The target is ADP-ribosylation factor-like protein 6 from Ciona intestinalis.

Target sequence: MGHIMTRLLQKRRETVLMLGLKNSGKTTILYKLLTGKKILSVPTFGFNMEILPFNDIELDVMDVGGGEKMVPLWKHYLITAAAIVYVLDCNDWGRMNENKELIEDILSRPERKGVPLLVIVNKAENMTRPMTSGHFQEKLDLNSNTRGRKYKVQFVSAETGTGVVEAFTWLCAVLGSGH

Starting binder sequence: DREQRRRRRRILGALQRFRRKDRRSVARTRAAIASGDADAETREDFESQQEFDRQLSQRIAQLERELAASQ

This is the structural model for those sequences.
Amino acid sequence: MGHIMTRLLQKRRETVLMLGLKNSGKTTILYKLLTGKKILSVPTFGFNMEILPFNDIELDVMDVGGGEKMVPLWKHYLITAAAIVYVLDCNDWGRMNENKELIEDILSRPERKGVPLLVIVNKAENMTRPMTSGHFQEKLDLNSNTRGRKYKVQFVSAETGTGVVEAFTWLCAVLGSGH
Amino acid sequence: DREQRRRRRRILGALQRFRRKDRRSVARTRAAIASGDADAETREDFESQQEFDRQLSQRIAQLERELAASQ
């Protein structure tokens, strides 16, 4: 009796790794999810971590810096991730191939087998080229790189908040389903 | 302020779980290198892996000090 009741009352905890190049708007998305709560002080070694409750799941969101010194370290964060959120700027065409290569590298590593991927296409309110999610799927070669893992491309405006809750609702549903 | 301490404790717990995984990974890599079972990519990455382990431990220690100071 007590053992079964304890399991029914326990909230699942899952770690989500937020990655993206500098100036993708990644940290602003985290602020919008916190809704009036202050992010803890910036750590000296380049990541922020926050707890985000979503119904029966608590997300430990690890927002890792996207600067040149931090990008080579992303691979070491992967062992803790139950899901990956990759954030990019919809207008940053000069770095789109770099985003593709980083996603490919992240997903090719053996310890990342089967974890879901959420690609956030940020700053969508300012999109200068009319692109669909299919265009970004093709541009980033996601069908090939994901190799059957669940993924979603979500347009988001971190500035207005549009799309942010929808993106993380999808992610929590995938994490809750076990597949 | 009490709520902020709870958040910090929960974050510390998550980082400590991460460090356990990271330390097991470092130990496996060290053993593979010592036995000659590691490939070239693993050998090249090991210095970076060790630097990451130091940074994670440093963040944990900093958060522990902040929690102790706020009591």

Every structure and binding outcome described here is a computational prediction, not a measurement.

## Mutant 1

Arg7Asn + Lys21Tyr + Ser48Lys + Arg59Gln alters both binder helices. Arg7 forms a salt bridge with target Glu50, Lys21 grazes target Ile79 and Thr80, Ser48 hydrogen-bonds to target His76, and Arg59 rests on target Phe45 and Phe47. Predicted affinity is far lower than for the starting binder, which remains the parent sequence. No reliable pose emerges, possibly because both helices lose a polar anchor.

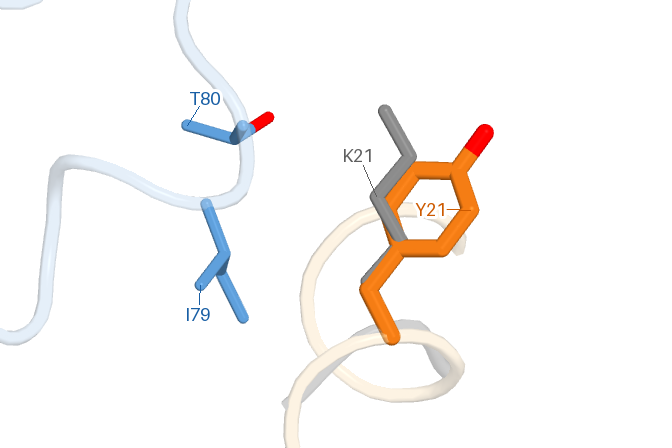
Lys21Tyr overlaid on the parent pose, with the old side chain gray, the new one orange, and target Ile79 and Thr80 blue. Here and below, any dashes link polar atoms that lie close in one sampled model; the text goes by what most predictions agree on, which may be fewer bonds.

## Mutant 2

In Arg10Lys + Arg17Trp + Arg59Leu, the first two changes replace the salt-bridge partners of target Glu58 and Asp60, and the third lies against target Phe45 and Phe47. The set is predicted to be harmful. Lys10 keeps its bridge and Leu59 adds target Val42, but Trp17 only skims target Thr80, and binder Ala14 and Leu15 lose packing. These first-helix losses may outweigh the gains.

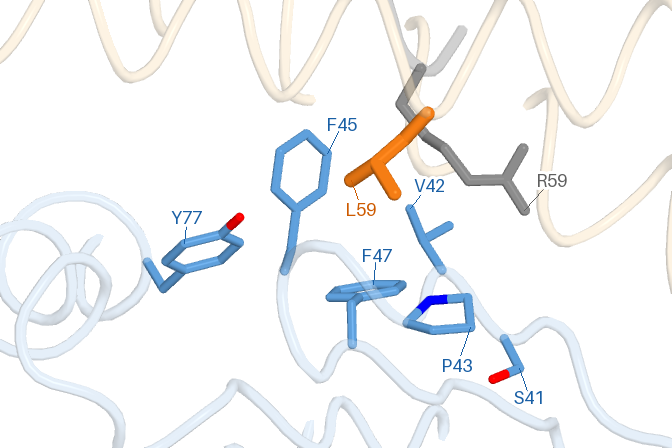
Arg59Leu beside target Val42, Phe45 and Phe47.

## Mutant 3

Ser25Pro + Val26Met + Gln55Met + Gln58Ala involves one substantial contact, that of Gln55 with target Phe45. Predicted affinity is about the same, and the parent sequence stays. Met55 moves to target Met70, Ala58 covers target Phe45, and Pro25 meets target Ile79, suggesting that nonpolar contact is rearranged without net benefit.

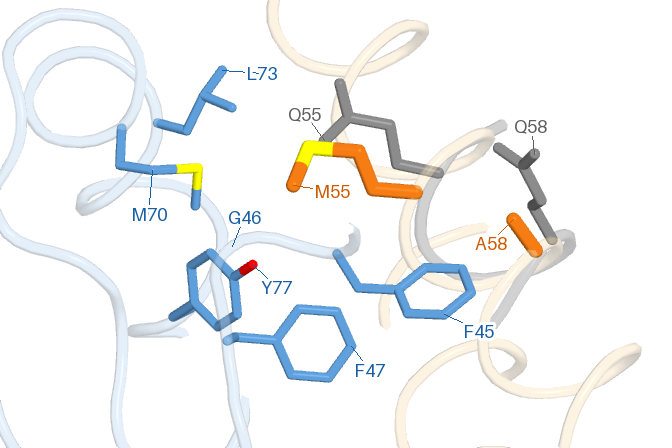
Gln55Met + Gln58Ala near target Phe45 and Met70.

## Mutant 4

Ile11Tyr + Phe52Leu + Gln55Asn replaces side chains lying, respectively, on target Leu40, Met49 and Ile51, on target His76 and Tyr77, and on target Phe45. It is expected to reduce affinity greatly. The binder shifts, with Tyr11 retaining only target Met49 and Leu52 losing target His76. A bulky ring may fit poorly where the branched isoleucine sat.

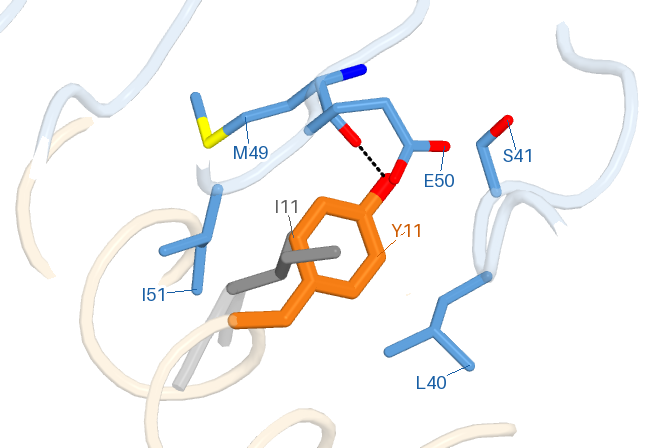
Ile11Tyr among target Leu40, Met49 and Ile51.

## Mutant 5

Before Arg8Gln + Ala14Arg + Asp22Glu, Arg8 touches target Leu40, Ala14 touches target Met49, and Asp22 brushes target Ile79. The changes are predicted to be harmless but are not kept. Arg14 pairs with target Glu58 and Asp60 while binder Arg17 loses its bridge, so one arginine probably just substitutes for another.

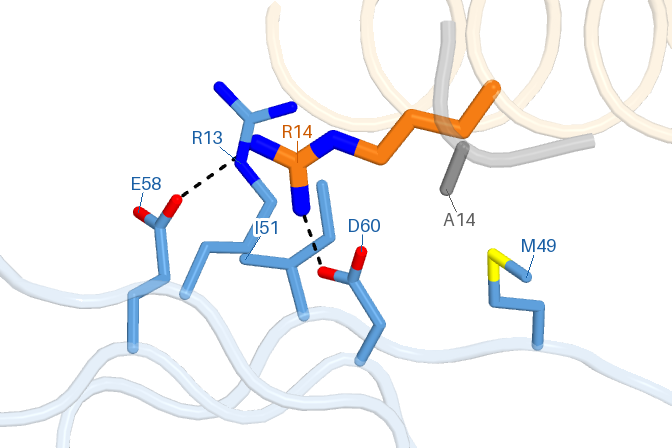
Ala14Arg near target Arg13, Glu58 and Asp60.

## Mutant 6

Gln4Leu + Ser48Gln + Gln49Glu changes Gln4, which has no steady partner, and two residues contacting target His76. Predicted affinity is lower. Gln48 lies against target Leu73 without the serine's hydrogen bond, and binder Phe52 also leaves target His76. A looser hold on this histidine is a plausible cause.

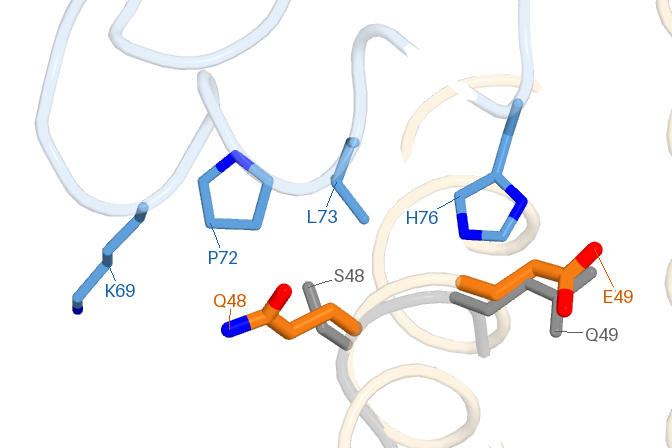
Ser48Gln + Gln49Glu near target Leu73 and His76, with the parent overlaid on the new pose.

## Mutant 7

Arg7Trp + Arg8Trp + Arg10His + Phe52Arg replaces arginines contacting target Glu50, Leu40 and Glu58, plus the ring against target His76 and Tyr77. This is predicted to be very harmful, and the binder cannot be placed reliably. Removing salt bridges while putting a charge in an aromatic site may be responsible.

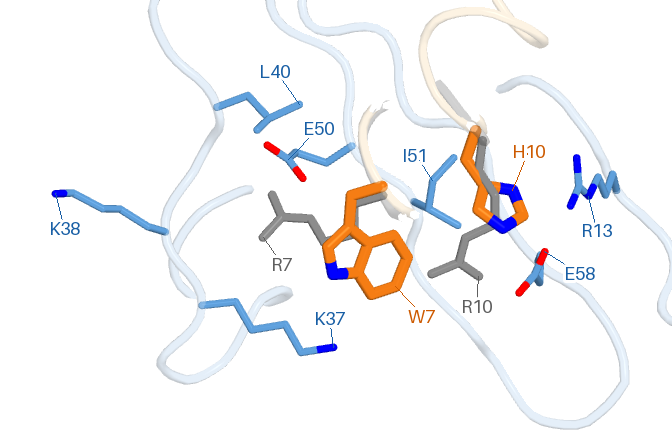
Arg7Trp + Arg10His overlaid on the parent pose near target Glu50, Ile51 and Glu58.

## Mutant 8

Arg10His + Lys21Gln + Asp22Glu changes the arginine on target Ile51 and Glu58 and two residues grazing target Ile79. Affinity is expected to stay much the same, so the parent sequence is retained. His10 keeps target Ile51 and hydrogen-bonds to target Asp60, perhaps compensating for the salt bridges lost at binder positions 10 and 17.

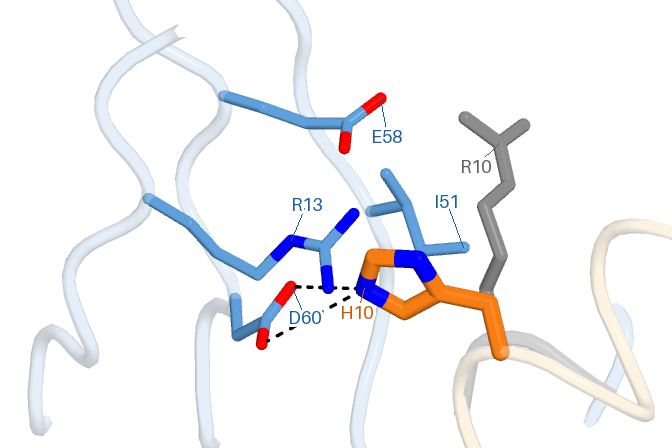
Arg10His beside target Arg13, Ile51, Glu58 and Asp60.

## Mutant 9

In Glu3Ala + Phe18Val + Phe52Tyr, Glu3 is peripheral, Phe18 spans target Met62, Tyr77, Ile79 and Thr80, and Phe52 covers target His76 and Tyr77. The combination is predicted to be helpful and becomes the parent sequence. Val18 only brushes target Thr80, but Tyr52 keeps both partners, and binder Gln49, Glu51 and Gln55 gain contacts with target His76, Leu73 and Met70, respectively. Less bulk at position 18 may let the second helix settle, although no change is isolated.

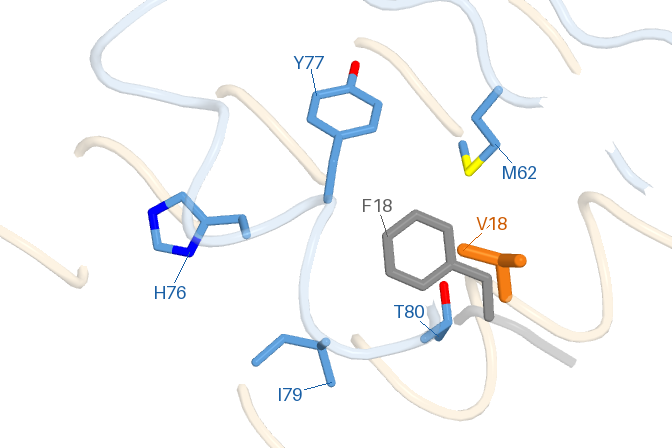
Phe18Val facing target Met62, Tyr77, Ile79 and Thr80.

## Mutant 10

Next comes Ala14His + Leu15Phe + Lys21Arg + Gln55Asn. In the new parent sequence, Ala14 skims target Met49, Leu15 sits on target Phe47 and Met49, Lys21 touches target Thr80, and Gln55 hydrogen-bonds to target Tyr77. Predicted affinity falls sharply, with no dependable pose. The neighboring new rings may crowd the surface around target Met49.

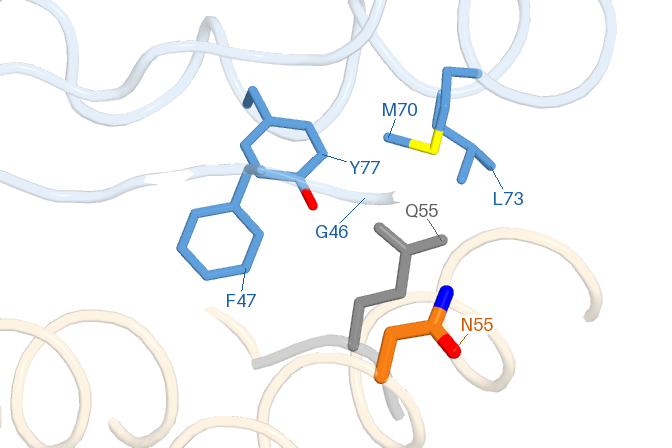
Gln55Asn overlaid on the parent pose near target Met70 and Tyr77.

## Mutant 11

Val18Glu + Lys21Met + Ser48Asn + Leu56Pro alters two neighbors of target Thr80, the serine bonded to target His76, and a leucine on target Phe47. A large reduction in affinity is expected. The pose is uncertain, but proline could disrupt the second helix, and Glu18 brings charge toward a largely nonpolar patch.

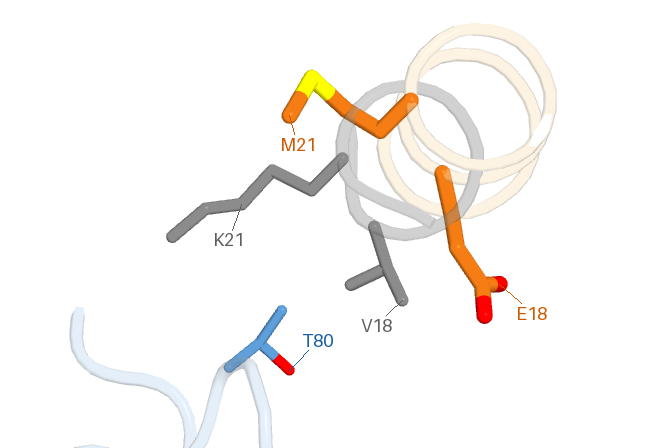
Val18Glu + Lys21Met overlaid on the parent pose beside target Thr80.

## Mutant 12

Leu15Tyr + Gln49Thr + Tyr52Ser replaces the leucine on target Phe47 and Met49 and two partners of target His76. Predicted affinity is much lower. Each new residue makes a hydrogen bond, yet binder Gln55 loses its own to target Tyr77. The added polar contacts probably cannot replace the aromatic surface of binder Tyr52.

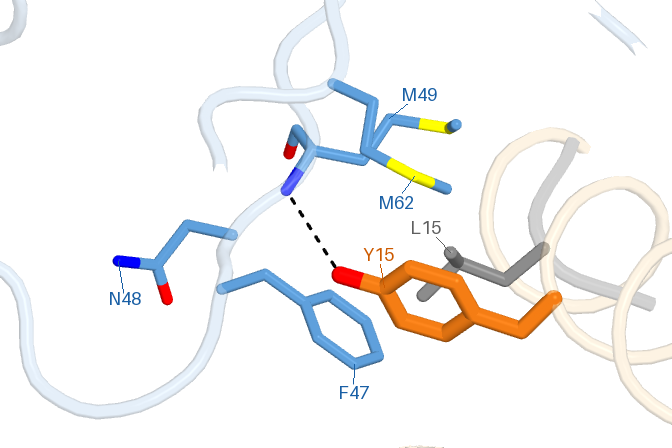
Leu15Tyr against target Phe47, Met49 and Met62.

## Mutant 13

Ala14Gly + Tyr52Glu + Leu56Met + Arg59Glu changes the alanine near target Met49, the ring on target His76 and Tyr77, and two contacts with target Phe47. The mutant is predicted to be strongly harmful and has no trustworthy pose. Glycine may destabilize the first helix, and carboxylates likely suit this aromatic surface poorly.

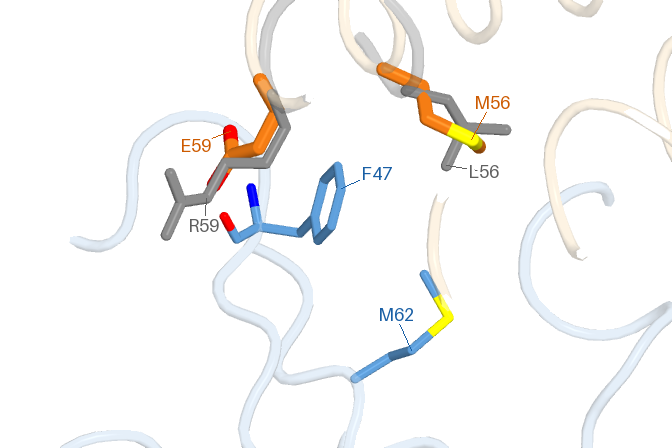
Leu56Met + Arg59Glu overlaid on the parent pose near target Phe47 and Met62.

## Mutant 14

Arg10Glu + Ser48Ile + Gln49Tyr + Gln55Met replaces the arginine bridging target Glu58 and Asp60, along with hydrogen-bond partners of target His76 and Tyr77. It is expected to reduce affinity substantially. All four new side chains touch the target, but those polar bonds disappear. Packing alone seems insufficient, and the target's acids may repel binder Glu10.

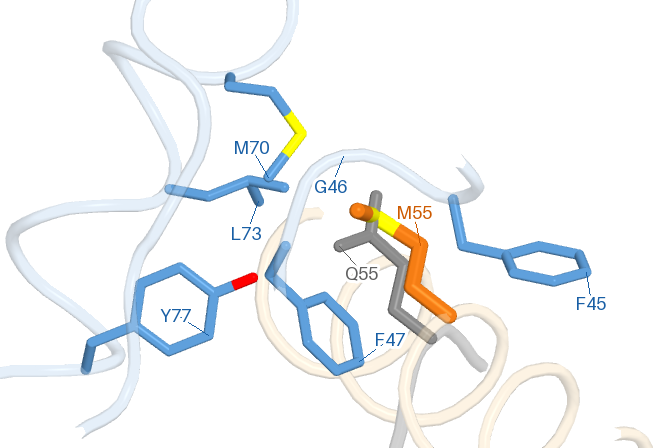
Gln55Met among target Phe47, Met70 and Tyr77.

## Mutant 15

Arg7Leu + Ser48Tyr + Arg59Asn changes residues that engage target Glu50, His76 and Phe47, respectively. Predicted affinity is far lower, and placement is unreliable. Mutant 1 alters these positions too, suggesting that at least one is an important anchor.

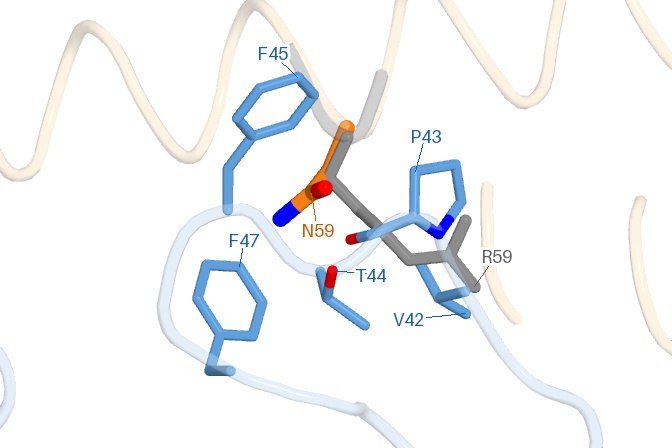
Arg59Asn near target Phe45 and Phe47.

## Mutant 16

Gln4Glu + Arg9Gln + Asp22Tyr + Ala38Gly changes three first-helix residues and a loop residue, none in steady contact with the target. The set is expected to enhance affinity and is carried forward. Tyr22 hydrogen-bonds to target His76 and lies against it and target Ile79, while binder Ala14 and Val18 gain packing. As the only new residue touching the target, Tyr22 is the likeliest contributor, though it is not tested alone.

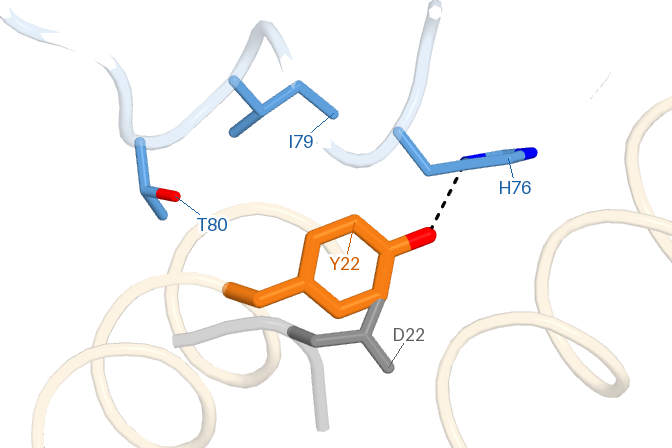
Asp22Tyr beside target His76, Ile79 and Thr80.

## Mutant 17

Arg10Tyr + Ala14Pro + Arg17Ser + Glu51Phe replaces the arginines paired with target Glu58 and Asp60, the alanine on target Met49, and the glutamate on target Leu73. The changes are predicted to be very harmful. No credible pose results, plausibly because both salt bridges go and proline distorts the helix between them.

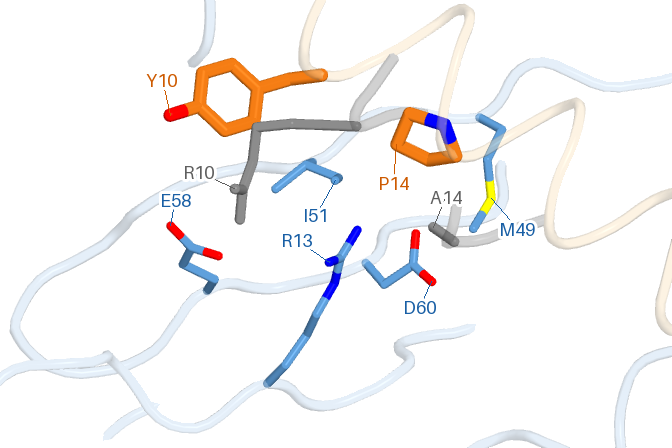
Arg10Tyr + Ala14Pro near target Met49, Ile51, Glu58 and Asp60.

## Mutant 18

Before Ala14Val + Ser48Arg + Gln49Glu + Gln55Asp, Ala14 touches target Met49 and Asp60, Ser48 and Gln49 hydrogen-bond to target His76, and Gln55 does so to target Tyr77. Predicted affinity drops steeply, leaving the pose unresolved. Three new charges may disturb the second helix's hydrogen bonds.

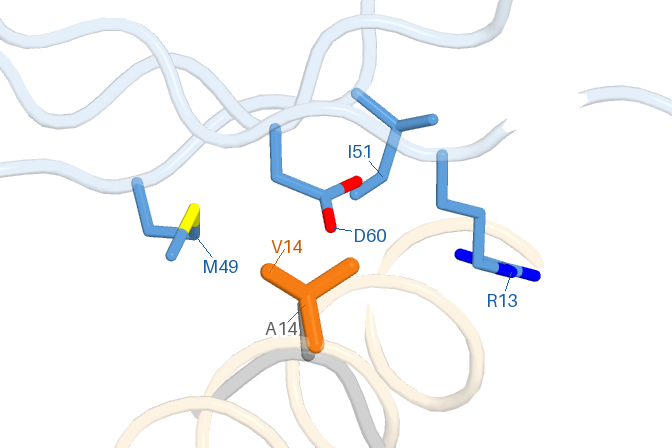
Ala14Val overlaid on the parent pose near target Met49, Ile51 and Asp60.

## Final design and target preferences

Mutant 16 is the best design, with predicted affinity far higher than at the start. It combines Glu3Ala + Phe18Val + Phe52Tyr with Gln4Glu + Arg9Gln + Asp22Tyr + Ala38Gly.

Final binder sequence: DRAERRRRQRILGALQRVRRKYRRSVARTRAAIASGDGDAETREDFESQQEYDRQLSQRIAQLERELAASQ

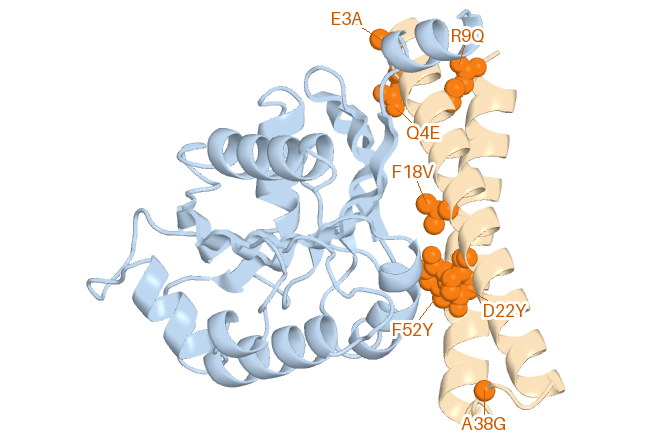
The final complex, with the target pale blue, the binder pale orange, and side chains differing from the start as orange spheres.

Because changes always come in groups, preferences at single positions are inferences. On the binder's first helix, the predictions favor arginines at 7, 10 and 17 opposite target Glu50, Glu58 and Asp60, although histidine can be tolerated at 10. They favor aliphatic Ile11 and Leu15 over target Phe47, Met49 and Ile51, compact Val18, and Tyr22 reaching target His76 and Ile79. Alanine suits position 14, where arginine is also tolerated.

On the second helix, they favor an aromatic residue at 52 against target His76 and Tyr77, flanked by neutral hydrogen-bonding Ser48, Gln49 and Gln55. Binder Asp45 pairs with target Lys75, while binder Leu56 and Arg59 cover target Phe47.

The predictions disfavor every mutant that replaces binder Arg7, Ser48 or Arg59 or removes the ring at 52. They also argue against rings at 11 or 15, proline at 14 or 56, and acidic side chains at 10, 18, 49 or 55.